# Side-chain swaps in an antibody Fv against a Streptomyces SsgA family regulator

One arginine stands out at this site on the SsgA family sporulation/cell division regulator from Streptomyces: in the starting model, three light-chain side chains gathered around it. It belongs to a mixed surface of strands and loops, with both acidic and basic groups alongside a few valines.

Target sequence: MSPAVTENARGRIVTDAPQYRPVRVSLSYDPADDPASVCFSFPSGREWTFPRELLETGLKAPVKRGDIEVWPCGRVQAVVEFHTRDGVAVVQFEAKTLLRFLRHTYAVAATAPPPEPPADAPVPETATTPTATTT

Starting Fv: VH: QVQLVQSGAEVKKPGASVKVSCKASGYRFLSFVIHWVRQAPGQGLEWMGRIFPILGFAKYAPRLQDRVTMTRDTSTSTVYMELSSLRSEDTAVYYCARLPYGGPDYWGQGTTVTVSS VL: DVVMTQSPLSLPVTLGQPASISCKSSQSLLFSDGKNYLNWFQQRPGQSPRRLIYWASTRDSGVPDRFSGSGSGTDFTLKISRVEAEDVGVYYCMQDLYYPDTFGQGTRLEIK

A model of the two together, with the target as the first chain:
Amino acid sequence: MSPAVTENARGRIVTDAPQYRPVRVSLSYDPADDPASVCFSFPSGREWTFPRELLETGLKAPVKRGDIEVWPCGRVQAVVEFHTRDGVAVVQFEAKTLLRFLRHTYAVAATAPPPEPPADAPVPETATTPTATTT
Amino acid sequence: QVQLVQSGAEVKKPGASVKVSCKASGYRFLSFVIHWVRQAPGQGLEWMGRIFPILGFAKYAPRLQDRVTMTRDTSTSTVYMELSSLRSEDTAVYYCARLPYGGPDYWGQGTTVTVSS
Amino acid sequence: DVVMTQSPLSLPVTLGQPASISCKSSQSLLFSDGKNYLNWFQQRPGQSPRRLIYWASTRDSGVPDRFSGSGSGTDFTLKISRVEAEDVGVYYCMQDLYYPDTFGQGTRLEIK
Repeated sequence: MSPAVTENARGRIVTDAPQYRPVRVSLSYDPADDPASVCFSFPSGREWTFPRELLETGLKAPVKRGDIEVWPCGRVQAVVEFHTRDGVAVVQFEAKTLLRFLRHTYAVAATAPPPEPPADAPVPETATTPTATTT
Repeated sequence: QVQLVQSGAEVKKPGASVKVSCKASGYRFLSFVIHWVRQAPGQGLEWMGRIFPILGFAKYAPRLQDRVTMTRDTSTSTVYMELSSLRSEDTAVYYCARLPYGGPDYWGQGTTVTVSS
Repeated sequence: DVVMTQSPLSLPVTLGQPASISCKSSQSLLFSDGKNYLNWFQQRPGQSPRRLIYWASTRDSGVPDRFSGSGSGTDFTLKISRVEAEDVGVYYCMQDLYYPDTFGQGTRLEIK
């Protein structure tokens, strides 16, 4: 059984105050569960699952898929927006941390067993879209 | 009670610019995206773009991105849409809207912009 | 851009009868979270638009239960089980999965 990738990333929650709020975000990838998706887990217990391709694309240029937006910020940072009923949560990360995570997800996918084969399986995997806390 | 109140009607000549305001009240202005949507007479709705007030970051419909600018003033809870190099086809009612998932939408009353020579 | 195609574009309906509006997208609107990012809006004469449905089938707050949305992927339907006089107006579908957000052409509902 191939291990999932789990990495901690230091994020900065953007608020209307002059200082950012630090947050530790767990980044995870499990190719046995869903080889196309990544998960961001927050200390509140909130989780966001979305396509790995969205994260890759967003590190180069602004991109949106549903309630997730990703865009580069300056030369070395990236922003991820989590859109919820209660507002938009915005977290800034160092781009190199996200790039390192992505490289690890590709390394694990190359050695992982195939996802559960569909006998009469229906279409798509279930995604989790937890509400992010806003300030 | 959430409200979006827009500036009044405008009449412009081709080649000019127009700046429409949308003042928000009754909610945390910095926490929600504001969309801009326009409607030419007798026509359908066209999404122009959106701005997220806390960052001032805007995304524009590609067809308009060379001519549209969206900004905000956090001290007055107001967003602005400016459209430059106006053409007769820009004659429309311009709406601002808050469209959160899982919550009710809110729309401004609309601002009529008429471009005539 | 995702093209949204509505039919019919004009829909005369007898009061009390059902109405059905189709919306087709040029790309699937189903996201990995299991939701279809398809919205339905109503615009009564002389008024701003109002959202009726989001995520293809979820009624917005305060929307009467005679309005229902269904469909997945590229094919979606808005149904009004029993048309009332206040339902006169134009109905638009809109996708917000991809930039730019795009609307259908609109369906004008009239009482005959």

All structures and changes in binding described here were predicted by computation, and none was checked by measurement. Binder residues carry a VH or VL label, and numbering runs sequentially along each chain rather than following an antibody scheme. Each variant was compared with the parent sequence, meaning the best design at that point.

At the start, VL F31, L97 and Y98 surrounded that arginine, target R65. VH R50 formed salt bridges with target E69 and E81, VL D101 paired with target K64, and the hydrophobic residues of CDR-H2 covered target V14, V88 and V90.

## VH G103L

VH G103L underperformed in silico, and the parent sequence was kept. The glycine, in CDR-H3, only grazed target R85. With leucine there, the model gave no reliable placement, so the contacts could not explain the result.

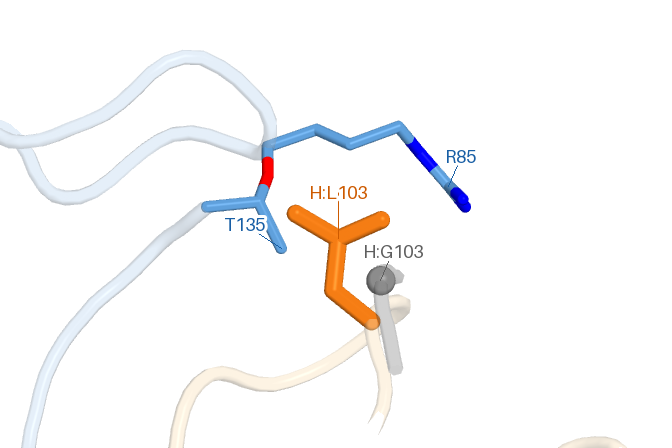
VH G103L is shown near target R85 and T135, with the old residue in gray, the new side chain in orange and target residues in blue. These views use one predicted model apiece and draw its polar contacts as dashes; the text counts only contacts that most of the models share.

## VH Y101H

Predicted affinity increased sharply with VH Y101H, and this variant became the parent sequence. The CDR-H3 tyrosine had simply rested against target D67, whereas histidine kept that packing and added a hydrogen bond to it.

The surroundings changed too. VL Y37 gained packing and a hydrogen bond with target D67, VL D33 no longer held its negative charge close to that aspartate, and VH F52 picked up contact with target E81. The smaller, polar ring probably suited an acidic loop residue better, though the benefit may have come from this whole rearrangement.

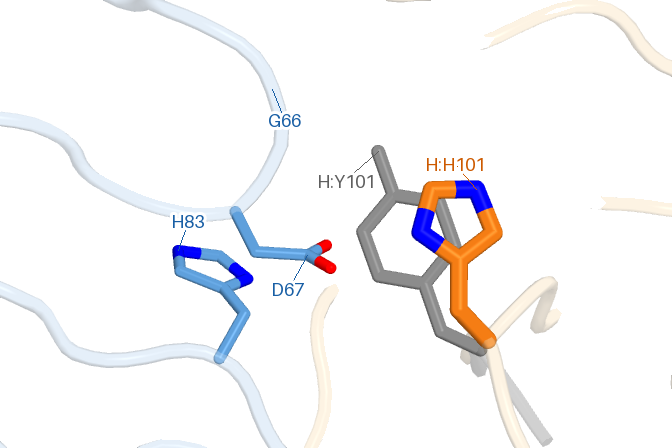
VH Y101H is shown with target G66, D67 and H83.

## VL F31W

The VL F31W swap was predicted to be strongly deleterious and was dropped. In CDR-L1, phenylalanine lay against target P51 and R65, and tryptophan touched the same two residues. The unchanged partners left the loss unexplained, although the larger indole may have fitted poorly against the proline ring and arginine side chain.

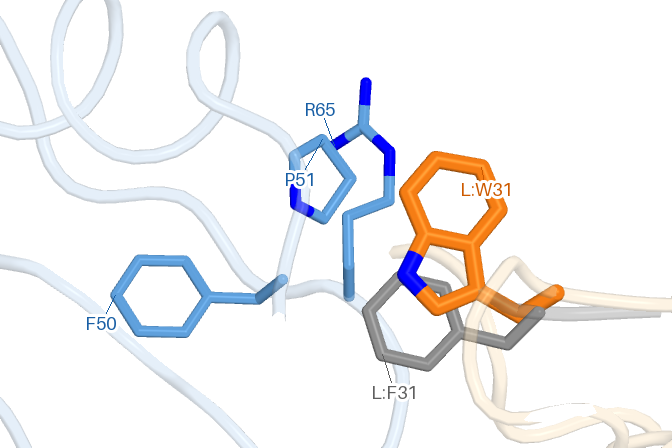
VL F31W is shown beside target F50, P51 and R65.

## VH G102W

VH G102W underperformed by a wide margin in silico, so glycine stayed. This CDR-H3 residue had made a hydrogen bond to target R85 through its backbone. Tryptophan replaced that bond with packing against target T84 and R85.

Elsewhere, VL D96 lost its backbone hydrogen bond to target K64, VL Y99 lost its packing and hydrogen bond with target E69, and VL D33 again sat near the like charge of target D67. A new contact between VH K59 and target P62 evidently did not compensate. Glycine probably allowed a close backbone approach that a bulky residue could not make without disturbing the light chain's fit.

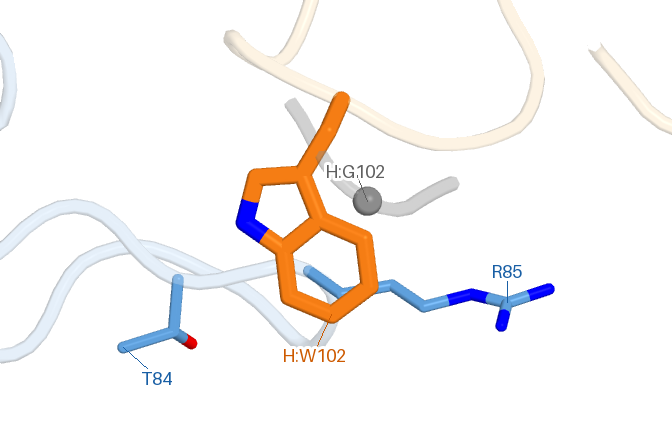
VH G102W is shown with target T84 and R85.

## VH G103I

VH G103I outperformed the parent sequence in silico and was carried forward alongside VH Y101H. Where glycine had hardly reached target R85, isoleucine packed against it, although VH H101 gave up its packing on target D67.

An arginine's aliphatic stem offers a useful surface for a hydrophobic side chain. Hydrophobicity alone cannot be the explanation, however, because leucine had fared worse here. The beta-branched shape of isoleucine may have mattered, or the histidine now at VH 101, which was absent when leucine was tried.

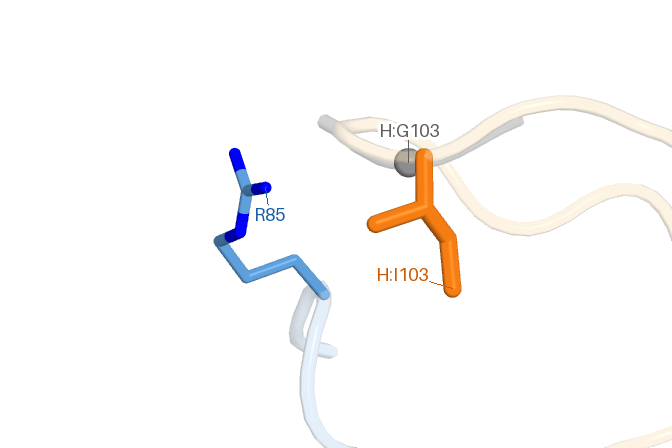
VH G103I is shown next to target R85.

## VH L55M

The prediction for VH L55M was neutral, and leucine was retained. Both side chains at this CDR-H2 position lay against target V14 and W71. Methionine is more flexible but similar in size and also nonpolar, so it apparently covered this patch about as well.

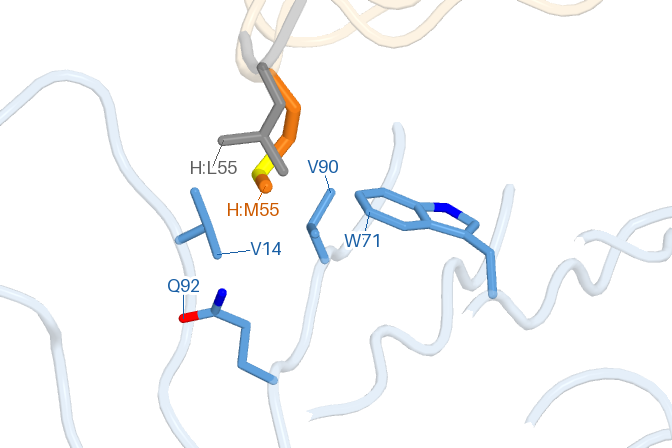
VH L55M is shown among target V14, W71, V90 and Q92.

## VL D96Y

With VL D96Y, predicted affinity decreased steeply, and the swap was not kept. In the parent sequence, this CDR-L3 aspartate made only glancing contact with target K64 and G66. The tyrosine variant had a backbone hydrogen bond to target K64, but VH F32 and VH I103 both lost their packing on target R85.

A backbone bond does not require a tyrosine side chain. The added bulk may instead have altered how the two chains sat on the target, at a cost greater than any local gain.

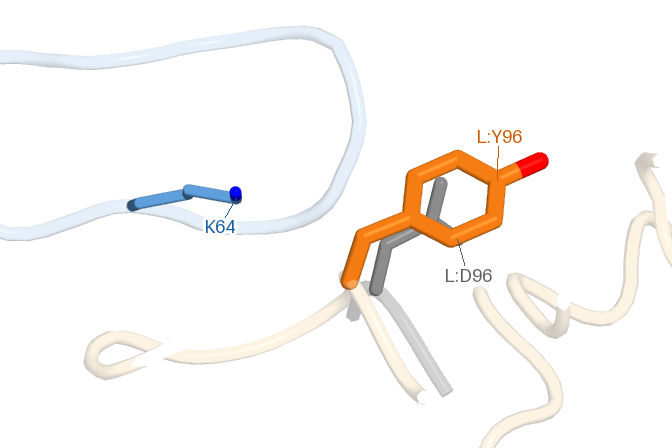
VL D96Y is shown with target K64.

## VH F57Y

VH F57Y left predicted affinity about where it was, so the parent sequence stood. The CDR-H2 phenylalanine touched target P62 and W71, while tyrosine kept only the tryptophan contact. That suggested that the contact with the proline contributed little.

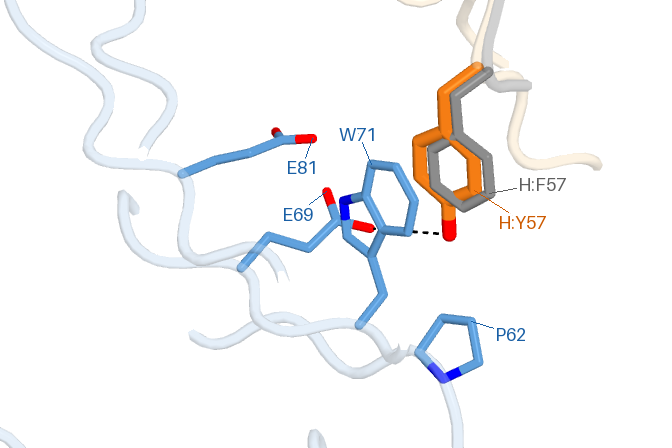
VH F57Y is shown near target P62, E69, W71 and E81.

## VL Y37H

VL Y37H was predicted to be deleterious and was set aside. The CDR-L1 tyrosine packed along target G66 and D67 and hydrogen-bonded to the aspartate. Histidine reached only target G66, and the unfavorable approach of VL D33 to target D67 returned.

Histidine had served this same aspartate well from VH 101, but from here it was probably too short. A hydrogen-bonding group needs the right reach as well as the right chemistry.

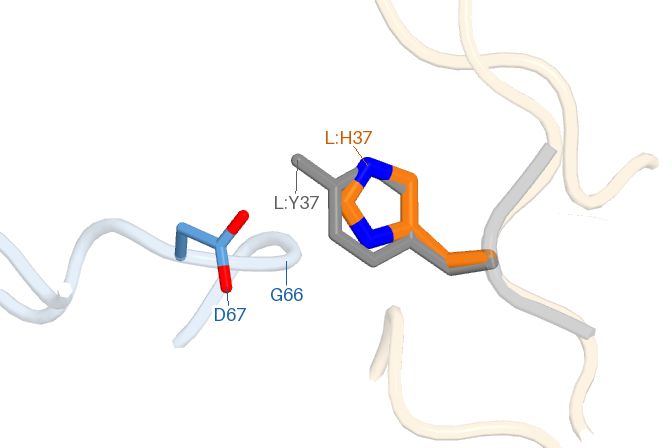
VL Y37H is shown beside target G66 and D67.

## VL F31Y

The VL F31Y variant underperformed in silico, leaving phenylalanine in place. Tyrosine still contacted target P51 and R65, so again the contacts offered no clear cause. Both tyrosine and tryptophan add size and a polar group, and the larger of the two cost more, which would fit a snug site that prefers a plain phenyl ring.

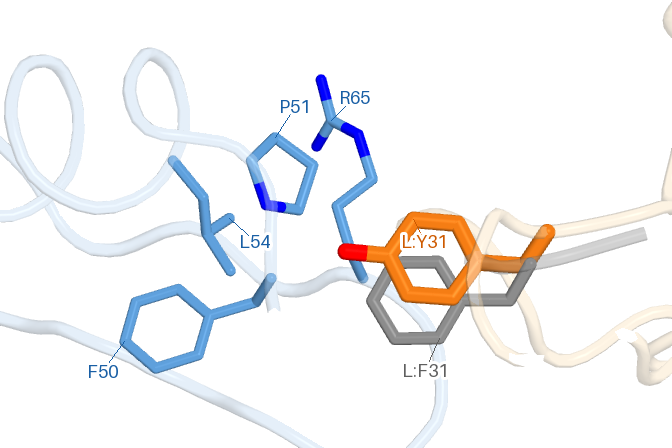
VL F31Y is shown with target F50, P51, L54 and R65.

## VH R50W

Predicted affinity decreased with VH R50W, and arginine was kept. In the parent sequence, this CDR-H2 residue formed a salt bridge with target E69. Tryptophan lost the bridge and leaned on target K64 and H83 instead, while VL S32 gained contact with target P51. The extra packing apparently could not replace a positive charge facing an acidic part of the target.

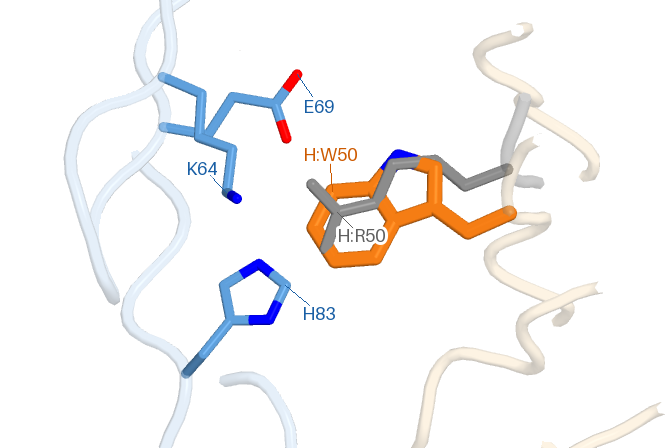
VH R50W is shown among target K64, E69 and H83.

## VH R28K

VH R28K made no appreciable difference in silico and was not adopted. Neither arginine nor lysine at this CDR-H1 position held a consistent contact with the target in this comparison. The swap also preserved the charge, so there was probably little to gain or lose.

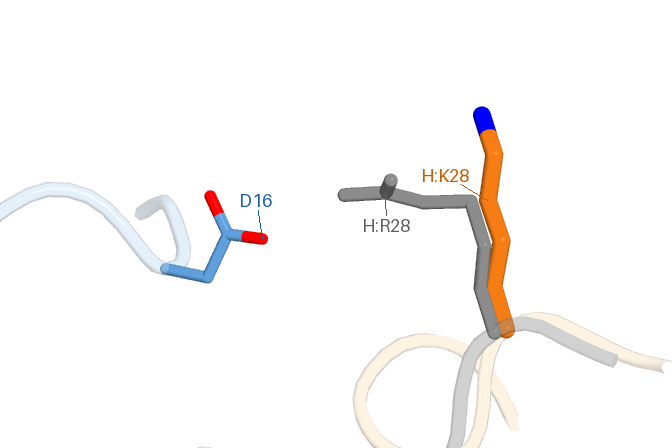
VH R28K is shown with target D16.

## VH F57K

The VH F57K swap was predicted to be neutral, and phenylalanine remained. Lysine gave up the contact with target P62, stayed against target W71 and added a salt bridge to target E69.

A new ion pair need not be a net gain, since both charges must shed some water to form it. Taken with the tyrosine variant, this pointed to a tolerant position, where all three side chains could lie against the target tryptophan.

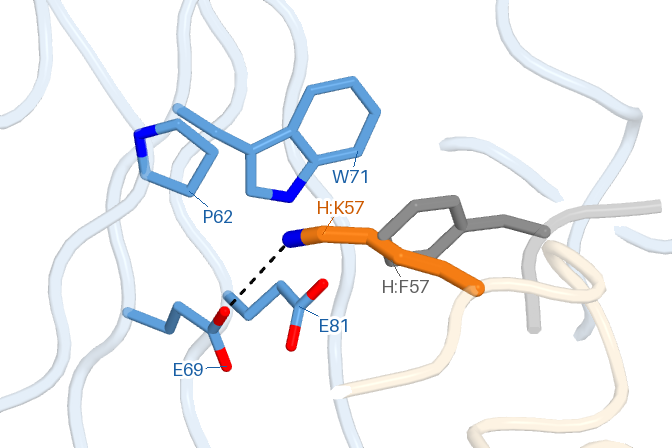
VH F57K is shown near target P62, E69, W71 and E81.

## VH F52L

VH F52L was predicted to be beneficial and joined VH Y101H and G103I in the parent sequence. The CDR-H2 phenylalanine had touched target E81, V88 and V90, and leucine kept the first two. A lost contact does not explain an improvement, but the smaller aliphatic side chain may have sat more comfortably against these strands than a rigid ring.

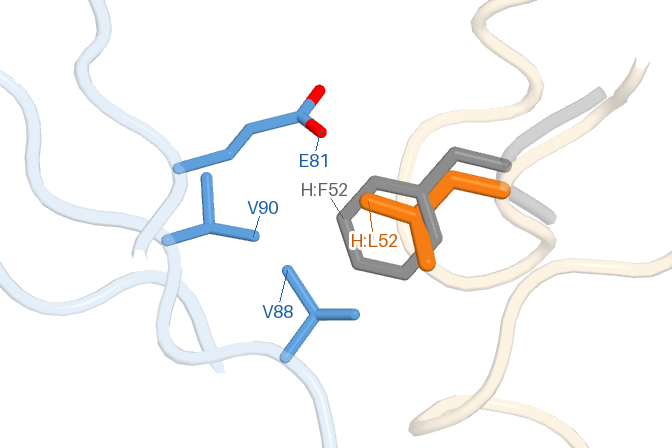
VH F52L is shown with target E81, V88 and V90.

## VH S31T

VH S31T performed on a par with the parent sequence in silico, so serine stayed. Both residues made the same backbone-to-backbone hydrogen bond from CDR-H1 to target V88. The binding pose shifted, and VH R28 lost a hydrogen bond that it had by then formed to the backbone of target D86. The swap was probably tolerated because the main contact at VH 31 did not involve the side chain.

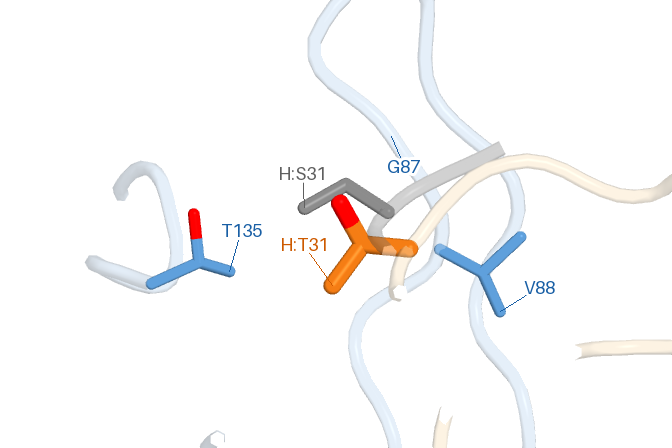
VH S31T is shown beside target G87, V88 and T135.

## VH L30K

Predicted affinity was essentially unchanged by VH L30K, and the swap was not carried forward. The CDR-H1 leucine rested on target D16, and lysine kept that contact while adding a salt bridge to it. As at VH 57, the attraction may have been offset by the cost of desolvating and ordering a flexible lysine.

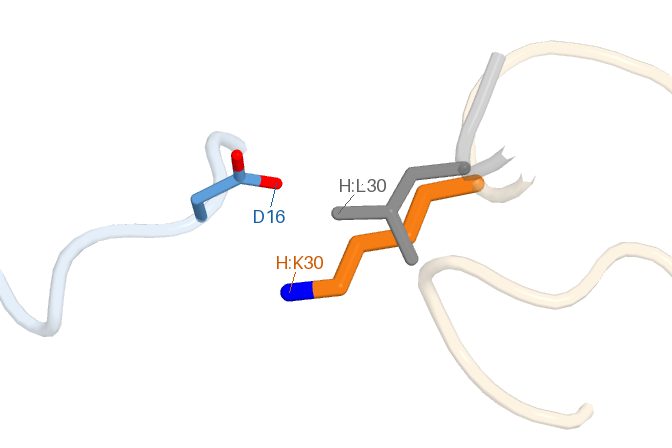
VH L30K is shown next to target D16.

## The resulting Fv

The best design overall combined VH F52L, Y101H and G103I with an unchanged VL. It far outperformed the starting Fv in silico, and its interface was modelled with confidence.

Final Fv: VH: QVQLVQSGAEVKKPGASVKVSCKASGYRFLSFVIHWVRQAPGQGLEWMGRILPILGFAKYAPRLQDRVTMTRDTSTSTVYMELSSLRSEDTAVYYCARLPHGIPDYWGQGTTVTVSS VL: DVVMTQSPLSLPVTLGQPASISCKSSQSLLFSDGKNYLNWFQQRPGQSPRRLIYWASTRDSGVPDRFSGSGSGTDFTLKISRVEAEDVGVYYCMQDLYYPDTFGQGTRLEIK

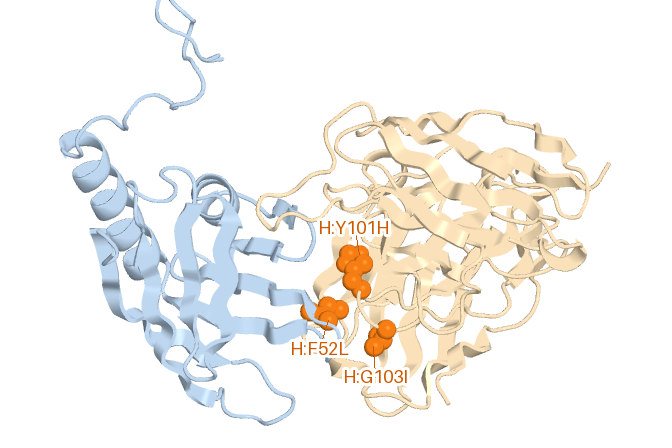
The whole final complex is shown with the target in pale blue, the binder in pale orange and the side chains changed by VH F52L, Y101H and G103I as orange spheres.

## What this target wants from a binder

The predictions favored hydrogen-bonding partners of the right length around target D67: histidine at VH 101 and tyrosine at VL 37, with the negative charge of VL D33 kept at a distance. At target R85, they favored glycine at VH 102 for a backbone hydrogen bond, with VH I103 and VH F32 providing packing.

Against target P51 and R65, phenylalanine was the preferred ring at VL 31. Arginine was favored at VH 50, opposite target E69 and E81, and leucine at VH 52, against target E81 and V88. The final model also relied on VL L97 and Y98 at target R65, VL Y99 at target E69 and VL D101 at target K64, although no swap tested them.

The predictions argued against large aromatics at VH 50, VH 102 and VL 96, a bigger ring at VL 31 and a shorter one at VL 37. Leucine at VH 103 was also disfavored in the one background where it was tried. VH 28, 30, 31, 55 and 57 tolerated the swaps made there, but even added salt bridges brought no predicted gain.